# Replacements in an antibody Fv modelled against a Tat pathway signal sequence protein

The starting design is an antibody Fv that sits across several strands and adjoining loops of its target, a protein annotated as a Tat (twin-arginine translocation) pathway signal sequence.

Target: MPSTRRRFLVQTSSLGGLALLAGCAGLNADTPTIATLEIALENATEDAHIFHIAVETADGLGQWDSREVPPETREVVEREPDAEYDSVVIHGVVDEQTTRGEILDMDGTDRTEICPRIIFQYNTGSDPTILQSSDIRC

Starting design: VH: QVQLQESGPGLVKPSETLSLTCAVSGHSISSGGLWGWIRQPPGRGLEWIGSIRYTGTTYTNPSLKSRATISVDTSKNQFSLKLNSVTAADTAVYYCARLRRLAWDEDYWGQGTLVTVSS VL: DIQLTQSPSFLSASVGDRVTIICRASQGISWYLAWYQQKPGKAPKLLIYADFILQSGVPSRFSGSGSGTEFTLTISSLQPEDFATYYCQQHDSNLFTFGQGTKVEIK

Co-folded model of the target and the binder:
């Protein structure tokens, strides 16, 4: 988008009819922050399990939250980490097994905020996993 | 390899009881999950009838609750449907299934059996 | 009692088209929506569960999105084997409901 020279800086918001983006020659996009982080804890086993989650940001690892999840159910928790998405790591522990997931900006648009939805899944005989929805809209 | 197979009469008279049995092989009903009956009238959509856990706990479509009874026999690895007081509107392909609710469960379906309600 | 309404009920499309099917629920069902594919004379086949997660072996051209009361199944580039009827299904509280179906056929 930006040319090597800043003679035309194209911005999409106020320039009618210009095919060029005012952002020519420069990047001015802020990294989106997470407004809400929805975490589904899925216990696909036949036994109750305690799921432990903690959210890491640039300020360090947050407090662990623990939820007993009955067999064959999902429970949903919500967090507001107040952090840029690319500094956030979700840490999970269930049945003494660990997993982690980074938060992705799936559509790469000019959003200031995103609302990721993730699922922390566990079933007997498989490693726990964290998956993210491509739908990050608030 | 898991297989679900429906069996029962293909023709039922109006006002009588439709009875079907699902035989499960390659997987134990006692391992858990929801074991269900789904029907589909010819050319129409899917309708869940009800489900049962190996413990005998049932969940039934409210529109059919007065007529439908689902039972399980874990020693035979089978579960069954009885639908009372049938009419022509109950003509459908009947499926048994283990329905996926969660990420890692297998979704298993029988091939379906047509039950015609006709005098 | 949760009701699901699909739109459209019927669509005609060509191979290579992007196809979008919408499922609307009478109340919020986030995390409990699935999509099934059914071909004539066959049992339904699970495509997507928990709103957006692909079942193992399902091609990546299928995707699910949405939350709350509105959900979307997208086929990014329709293939000949994708001409079928598609159902959304919810399973909140162990009570199952299917949408009325969307038939996708060749234009």
């Amino acid at each position: 988008m930006p040319s090597t020279r800043r003679r035309f800086l194209v911005q999409t918001s106020s320039l009618g009819g210009l095919a060029l983006l005012a952002g020519c020659a420069g990047l001015n996009a802020d990294t989106p922050t997470i407004a809400t982080l929805e975490i589904a804890l899925e216990n696909a086993t036949e036994d109750a399990h305690i799921f432990h989650i903690a959210v890491e940001t640039a300020d360090g690892l947050g407090q662990w939250d623990s939820r007993e999840v009955p067999p064959e159910t999902r429970e949903v928790v919500e967090r507001e980490p107040d952090a840029e998405y690319d500094s956030v790591v979700i840490h999970g522990v269930v049945d003494e097994q660990t997993t982690r997931g980074e938060i992705l900006d799936m559509d790469g648009t000019d959003r200031t905020e995103i609302c990721p939805r993730i699922i922390f899944q566990y079933n007997t005989g498989s490693d726990p996993t964290i998956l993210q929805s491509s739908d990050i809209r608030c | 390899q898991v297989q679900l197979q429906e069996s029962g009469p293909g023709l039922v008279k109006p006002s009588e009881t439709l009875s079907l049995t699902c035989a499960v092989s390659g997987h134990s009903i006692s391992s858990g999950g929801l074991w269900g009956w789904i029907r589909q009238p010819p050319g129409r959509g899917l309708e869940w009838i009800g489900s049962i856990r190996y413990t005998g706990t049932t969940y039934t479509n409210p529109s059919l609750k007065s007529r439908a009874t689902i039972s399980v026999d874990t020693s035979k690895n089978q579960f069954s449907l009885k639908l009372n007081s049938v009419t022509a509107a109950d003509t459908a392909v009947y499926y048994c299934a283990r329905l996926r609710r969660l990420a890692w469960d297998e979704d298993y379906w029988g091939q379906g059996t047509l039950v015609t309600v006709s005098s | 009692d949760i009701q699901l309404t699909q739109s459209p009920s019927f669509l005609s499309a060509s191979v290579g088209d992007r196809v979008t099917i919408i499922c609307r629920a009478s109340q919020g069902i986030s995390w409990y929506l699935a999509w099934y594919q059914q071909k004539p004379g066959k049992a339904p086949k699970l495509l997507i569960y928990a709103d957006f997660i692909l079942q193992s072996g399902v091609p990546s051209r299928f995707s699910g999105s949405g939350s709350g009361t509105e959900f979307t199944l997208t086929i990014s580039s329709l293939q000949p084997e994708d001409f079928a009827t598609y159902y959304c299904q919810q399973h909140d509280s162990n009570l199952f409901t299917f949408g009325q179906g969307t038939k996708v056929e060749i234009k």

All structures and binding effects are computed, not measured. Numbering is sequential along each chain; HC and LC mark the binder's heavy and light chains, and unmarked residues belong to the target.

In the third heavy-chain loop, HC Arg101 and HC Ala103 form backbone hydrogen bonds to Arg74 and Glu42, while HC Leu102 and HC Trp104 rest against Ala44. LC Trp31 covers a largely hydrophobic patch around Ala40 and Ile119. Salt bridges join HC Arg53 to Glu72 and LC Asp51 to Arg117. Each round is compared with the reference, the best design so far.

## Round 1: arginine in place of HC Gly32, phenylalanine in place of LC Tyr32

Under these replacements, predicted binding is better, and both enter the reference. HC Gly32 only grazes Glu72, whereas arginine lies against Glu46 and Glu72 and hydrogen-bonds to the Ala44 backbone. Either LC ring merely brushes Arg74. Fuller coverage of the acidic patch may help, but neither replacement is isolated.

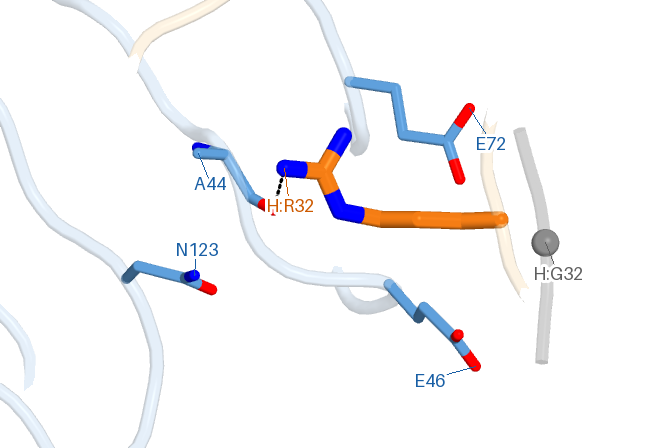
Arginine (orange) in place of HC Gly32 (gray), with target Ala44, Glu46 and Glu72 (blue). Here and below, any dashes link polar atoms that lie close in one sampled model; the text follows the consensus of the predictions, so the two can differ.

## Round 2: tyrosine in place of LC Asp51, serine in place of LC Leu54

This pair is a large predicted regression from the reference and is dropped. The variant cannot be placed reliably on the target. LC Leu54 has no stable contact to lose, so removing the charge that pairs LC Asp51 with Arg117 is the likelier cause.

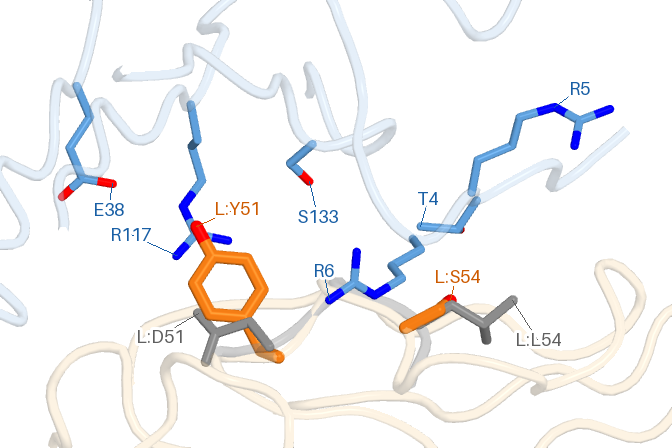
LC Tyr51 and LC Ser54 laid onto the earlier pose, with target Glu38, Arg117 and Ser133.

## Round 3: tyrosine in place of HC Arg101

If this replacement goes ahead, the reference is expected to remain by far the better binder, so arginine stays. HC Arg101 bonds to Arg74 through its backbone, and the variant has no dependable pose. Tyrosine could offer the same backbone atoms, so that contact alone does not explain the loss.

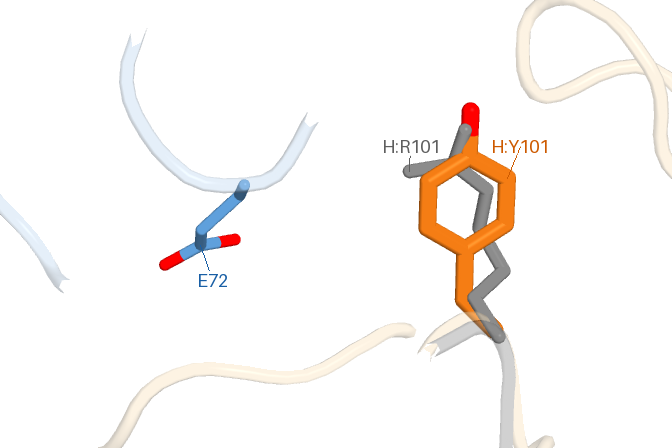
Tyrosine in place of HC Arg101, with target Glu72.

## Round 4: threonine in place of HC Ala103, leucine in place of LC Ser56

With these replacements, modelled binding is worse, and neither is kept. Threonine retains the backbone bond to Glu42 and adds hydrogen bonds to Glu42 and Gln121; LC position 56 makes no lasting contact either way. The LC Asp51 salt bridge to Arg117 disappears, which may outweigh the added bonds.

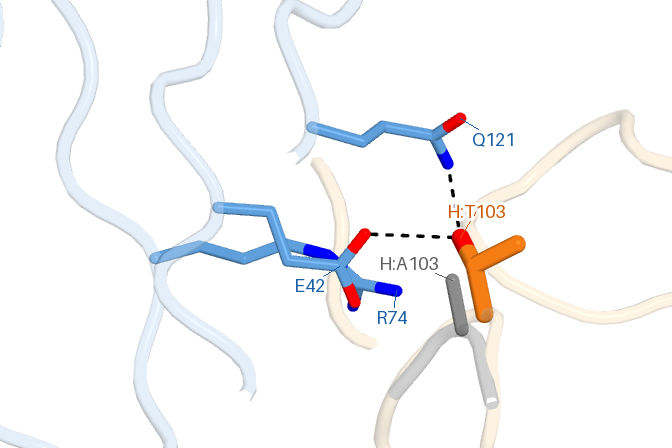
Threonine in place of HC Ala103, with target Glu42, Arg74 and Gln121.

## Round 5: arginine in place of HC Ala103, isoleucine in place of HC Trp104

The variant registers as a predicted regression, leaving the reference unchanged. Arginine reaches Ala44 and Asn123 but gives up the backbone bond to Glu42. Isoleucine loses tryptophan's contacts with Gln121, Tyr122, Asn123 and Ser126. Glu72 also switches its salt bridge from HC Arg53 to HC Arg100, suggesting that the loop settles differently.

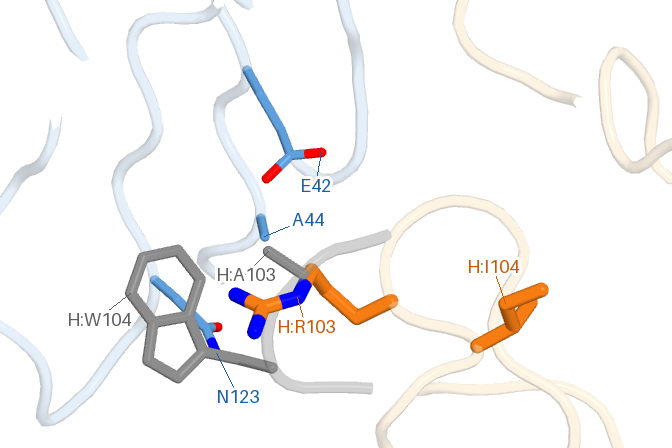
HC Arg103 and HC Ile104, with the old binder laid onto the new pose beside target Glu42, Ala44 and Asn123.

## Round 6: alanine in place of HC Arg32

If alanine goes in, the reference is roughly matched in predicted binding, and arginine is retained. Alanine still touches Glu46 and Glu72, and a backbone bond to Glu46 replaces the bond to Ala44. The gain in round 1 therefore seems not to require arginine's charge or length.

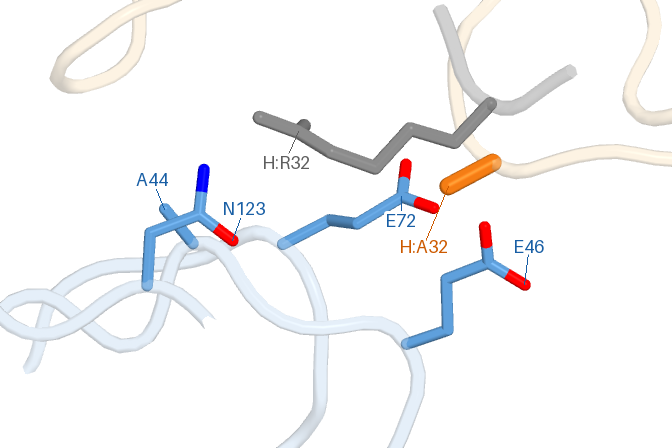
Alanine in place of HC Arg32, with target Ala44, Glu46 and Glu72.

## Round 7: glutamate in place of HC Ala103

Under this replacement, computed binding is far worse, and alanine stays. The backbone bond to Glu42 and the contact with Gln121 both persist, so lost contacts do not explain the result. Repulsion between the new carboxylate and Glu42 is plausible.

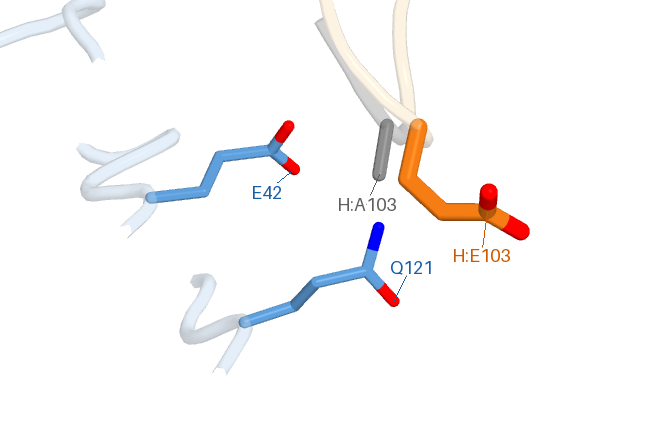
Glutamate in place of HC Ala103, with target Glu42 and Gln121.

## Round 8: methionine in place of HC Leu102, asparagine in place of HC Trp104

This pair is a predicted improvement and becomes the reference. Methionine keeps leucine's contacts with Glu42, Ala44 and Glu72 and adds Thr73. Asparagine trades broad aromatic packing for a hydrogen bond to Ser126. A flexible chain and a small amide may suit this polar surface, though their contributions cannot be separated.

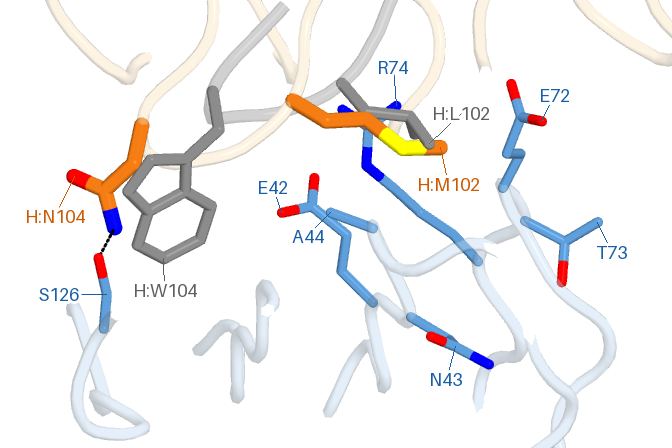
HC Met102 and HC Asn104, with target Glu42, Ala44, Glu72, Thr73 and Ser126.

## Round 9: serine in place of LC Phe52

If serine is introduced, the reference is outperformed in predicted binding, so the replacement carries forward. Phenylalanine, in the second light-chain loop, lies against Leu131, Gln132 and Ser133. Serine instead hydrogen-bonds to Ser133, Ser134 and the backbone of Ser134 and Asp135. Its small hydroxyl probably satisfies polar groups that a ring cannot.

The pose also shifts: HC Tyr54 gains a hydrogen bond to Glu46, while HC Gly33 and HC Arg100 lose theirs to Glu72 and Ala44.

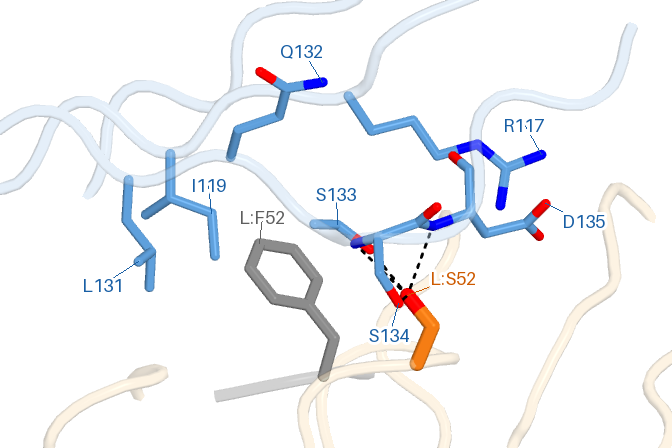
Serine in place of LC Phe52, with target Leu131 through Asp135.

## Round 10: glycine in place of LC Phe32, tyrosine in place of LC Asp51

Under this pair, predicted binding is far worse, and both are discarded. No reliable pose emerges. Glycine removes a ring that now rests on Ala40, Arg74 and Ile119, while tyrosine again removes the charge facing Arg117. Either loss could be responsible.

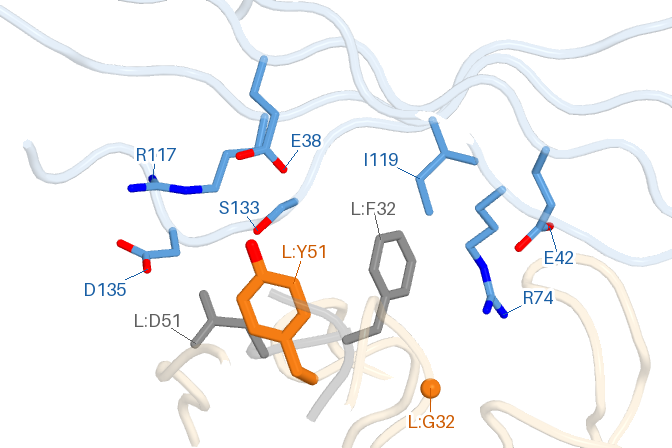
LC Gly32 and LC Tyr51, with target Arg74, Arg117, Ile119 and Asp135.

## Round 11: methionine in place of HC Arg32, tyrosine in place of HC Arg53

The result is a steep predicted regression, and the reference stands. Methionine loses the contacts with Ala44, Glu46 and Glu72. Tyrosine still touches Glu72 but cannot form a salt bridge. Since alanine is tolerated at HC position 32, the charge at HC position 53 probably matters more.

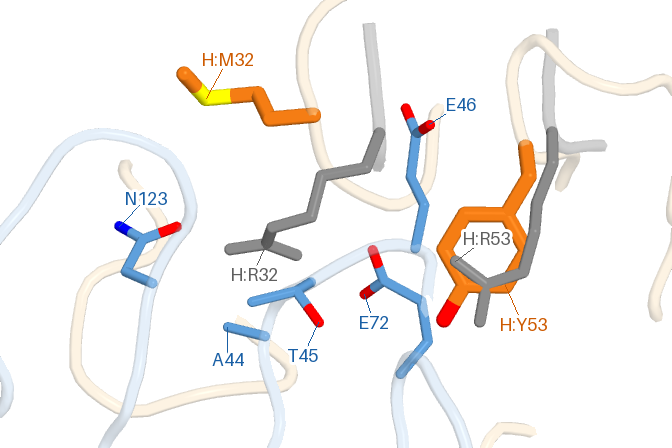
HC Met32 and HC Tyr53, with target Ala44, Glu46 and Glu72.

## Round 12: threonine in place of LC Ser52

If this replacement is made, the reference is expected to bind far better, so serine remains. Threonine keeps the bond to Ser133 and still touches Asp135, but loses the hydrogen bonds to Ser134 and the Asp135 backbone. Its extra methyl group may prevent the close approach those bonds need.

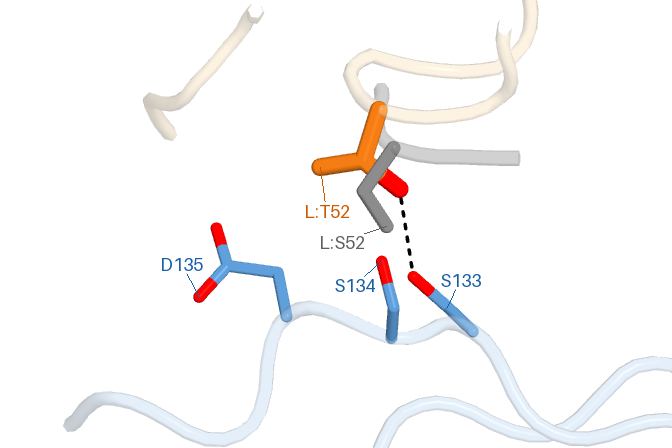
Threonine in place of LC Ser52, with target Ser133, Ser134 and Asp135.

## Round 13: tyrosine in place of HC Ala103, tryptophan in place of LC Phe32

With both replacements, modelled binding is much worse, and neither is adopted. Tryptophan touches the same residues as phenylalanine, whereas tyrosine loses the backbone bond to Glu42 and the contact with Ile119. The LC Asp92 salt bridge to Arg74 also disappears. Crowding at HC position 103 would fit the earlier rounds, although tryptophan may contribute.

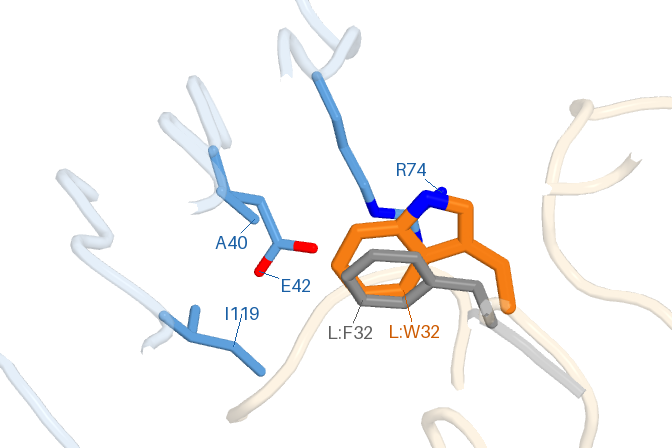
Tryptophan in place of LC Phe32, with target Ala40, Glu42, Arg74 and Ile119.

## Round 14: serine in place of HC Gly33, tyrosine in place of HC Arg53

This variant marks a large computed regression and is set aside. Serine loses glycine's faint contact with Glu72, and tyrosine again forfeits the salt bridge. HC Arg32 now pairs with Glu72, apparently without compensating. Together with round 11, this implicates HC Arg53, though it is never replaced alone.

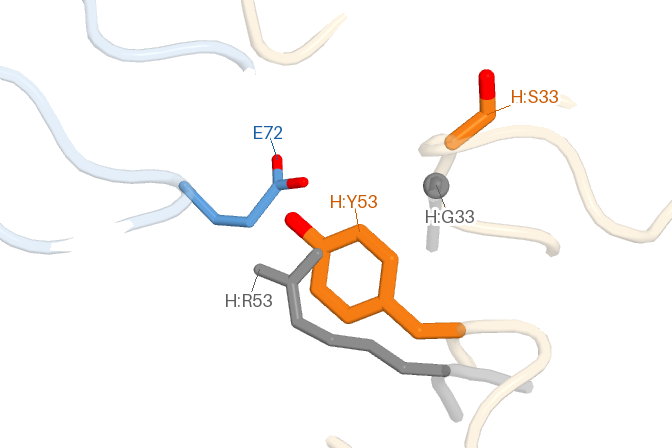
HC Ser33 and HC Tyr53, with target Glu72.

## Round 15: lysine in place of LC Ile53

If lysine goes in, the reference remains by far the better predicted binder and is kept. Isoleucine sits against Leu131 and Ser133, while the variant finds no trustworthy pose. A charge is probably poorly accommodated against hydrophobic Leu131.

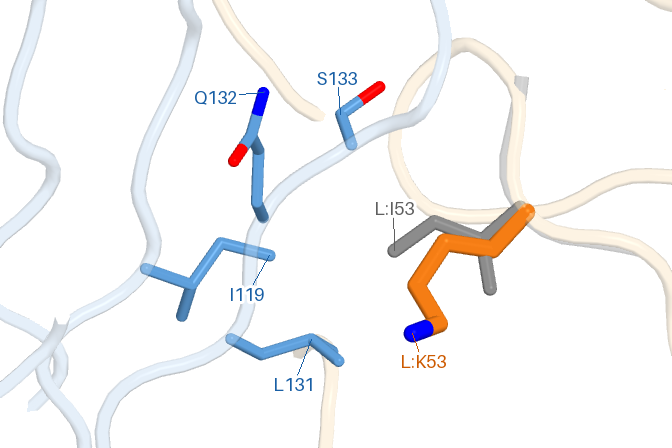
LC Lys53 laid onto the earlier pose, with target Ile119, Leu131 and Ser133.

## Round 16: glycine in place of HC Asn104, proline in place of LC Ala50

Under these replacements, predicted binding is far worse, and both are rejected. Glycine loses the hydrogen bond that asparagine now makes to Gln121, and proline loses alanine's marginal contacts with Ile119 and Ser133. The pose shifts, separating HC Arg32 from Ala44 and Glu46 while new contacts form elsewhere. Glycine loosens a backbone and proline restricts it, so either could reshape its loop.

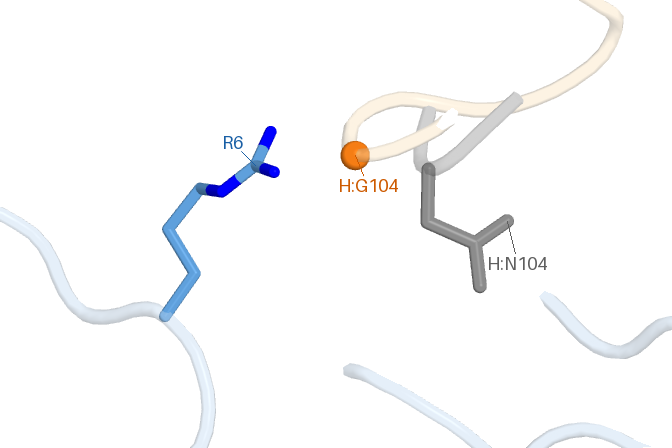
Glycine in place of HC Asn104, with the old binder laid onto the new pose and target Arg6 drawn.

## The final design and what the target favors

The best design is that of round 9, which is predicted to bind far better than the start. It carries HC Arg32, HC Met102, HC Asn104, LC Phe32 and LC Ser52.

Final design: VH: QVQLQESGPGLVKPSETLSLTCAVSGHSISSRGLWGWIRQPPGRGLEWIGSIRYTGTTYTNPSLKSRATISVDTSKNQFSLKLNSVTAADTAVYYCARLRRMANDEDYWGQGTLVTVSS VL: DIQLTQSPSFLSASVGDRVTIICRASQGISWFLAWYQQKPGKAPKLLIYADSILQSGVPSRFSGSGSGTEFTLTISSLQPEDFATYYCQQHDSNLFTFGQGTKVEIK

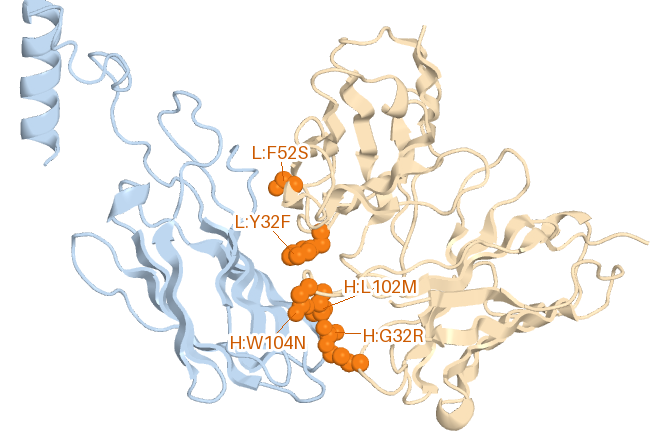
The final complex, with the target pale blue, the binder pale orange and side chains that differ from the start as orange spheres.

The predictions favor complementary charges, with HC Arg53 facing Glu72, LC Asp51 facing Arg117 and LC Asp92 facing Arg74. Aromatic LC Trp31 and LC Phe32 cover Ala40 and Ile119, and hydrophobic LC Ile53 meets Leu131. The framework also takes part, with LC Ser65 bonding to Arg137 and LC Gly66 to Arg117 and Asp135.

Small side chains are favored where the chains approach closely: serine at LC position 52 against the Ser133 to Asp135 loop, and alanine at HC position 103 beside Glu42. Around that alanine, the predictions favor keeping HC Arg101 and pairing flexible HC Met102 with polar HC Asn104. HC position 32 accepts arginine or alanine.

They disfavor bulk or negative charge at HC position 103, even an extra methyl at LC position 52, lysine at LC position 53, and tyrosine in place of HC Arg101. On evidence from paired replacements only, they also argue against giving up the salt bridges to Glu72 and Arg117, or introducing glycine or proline at the loop positions tried.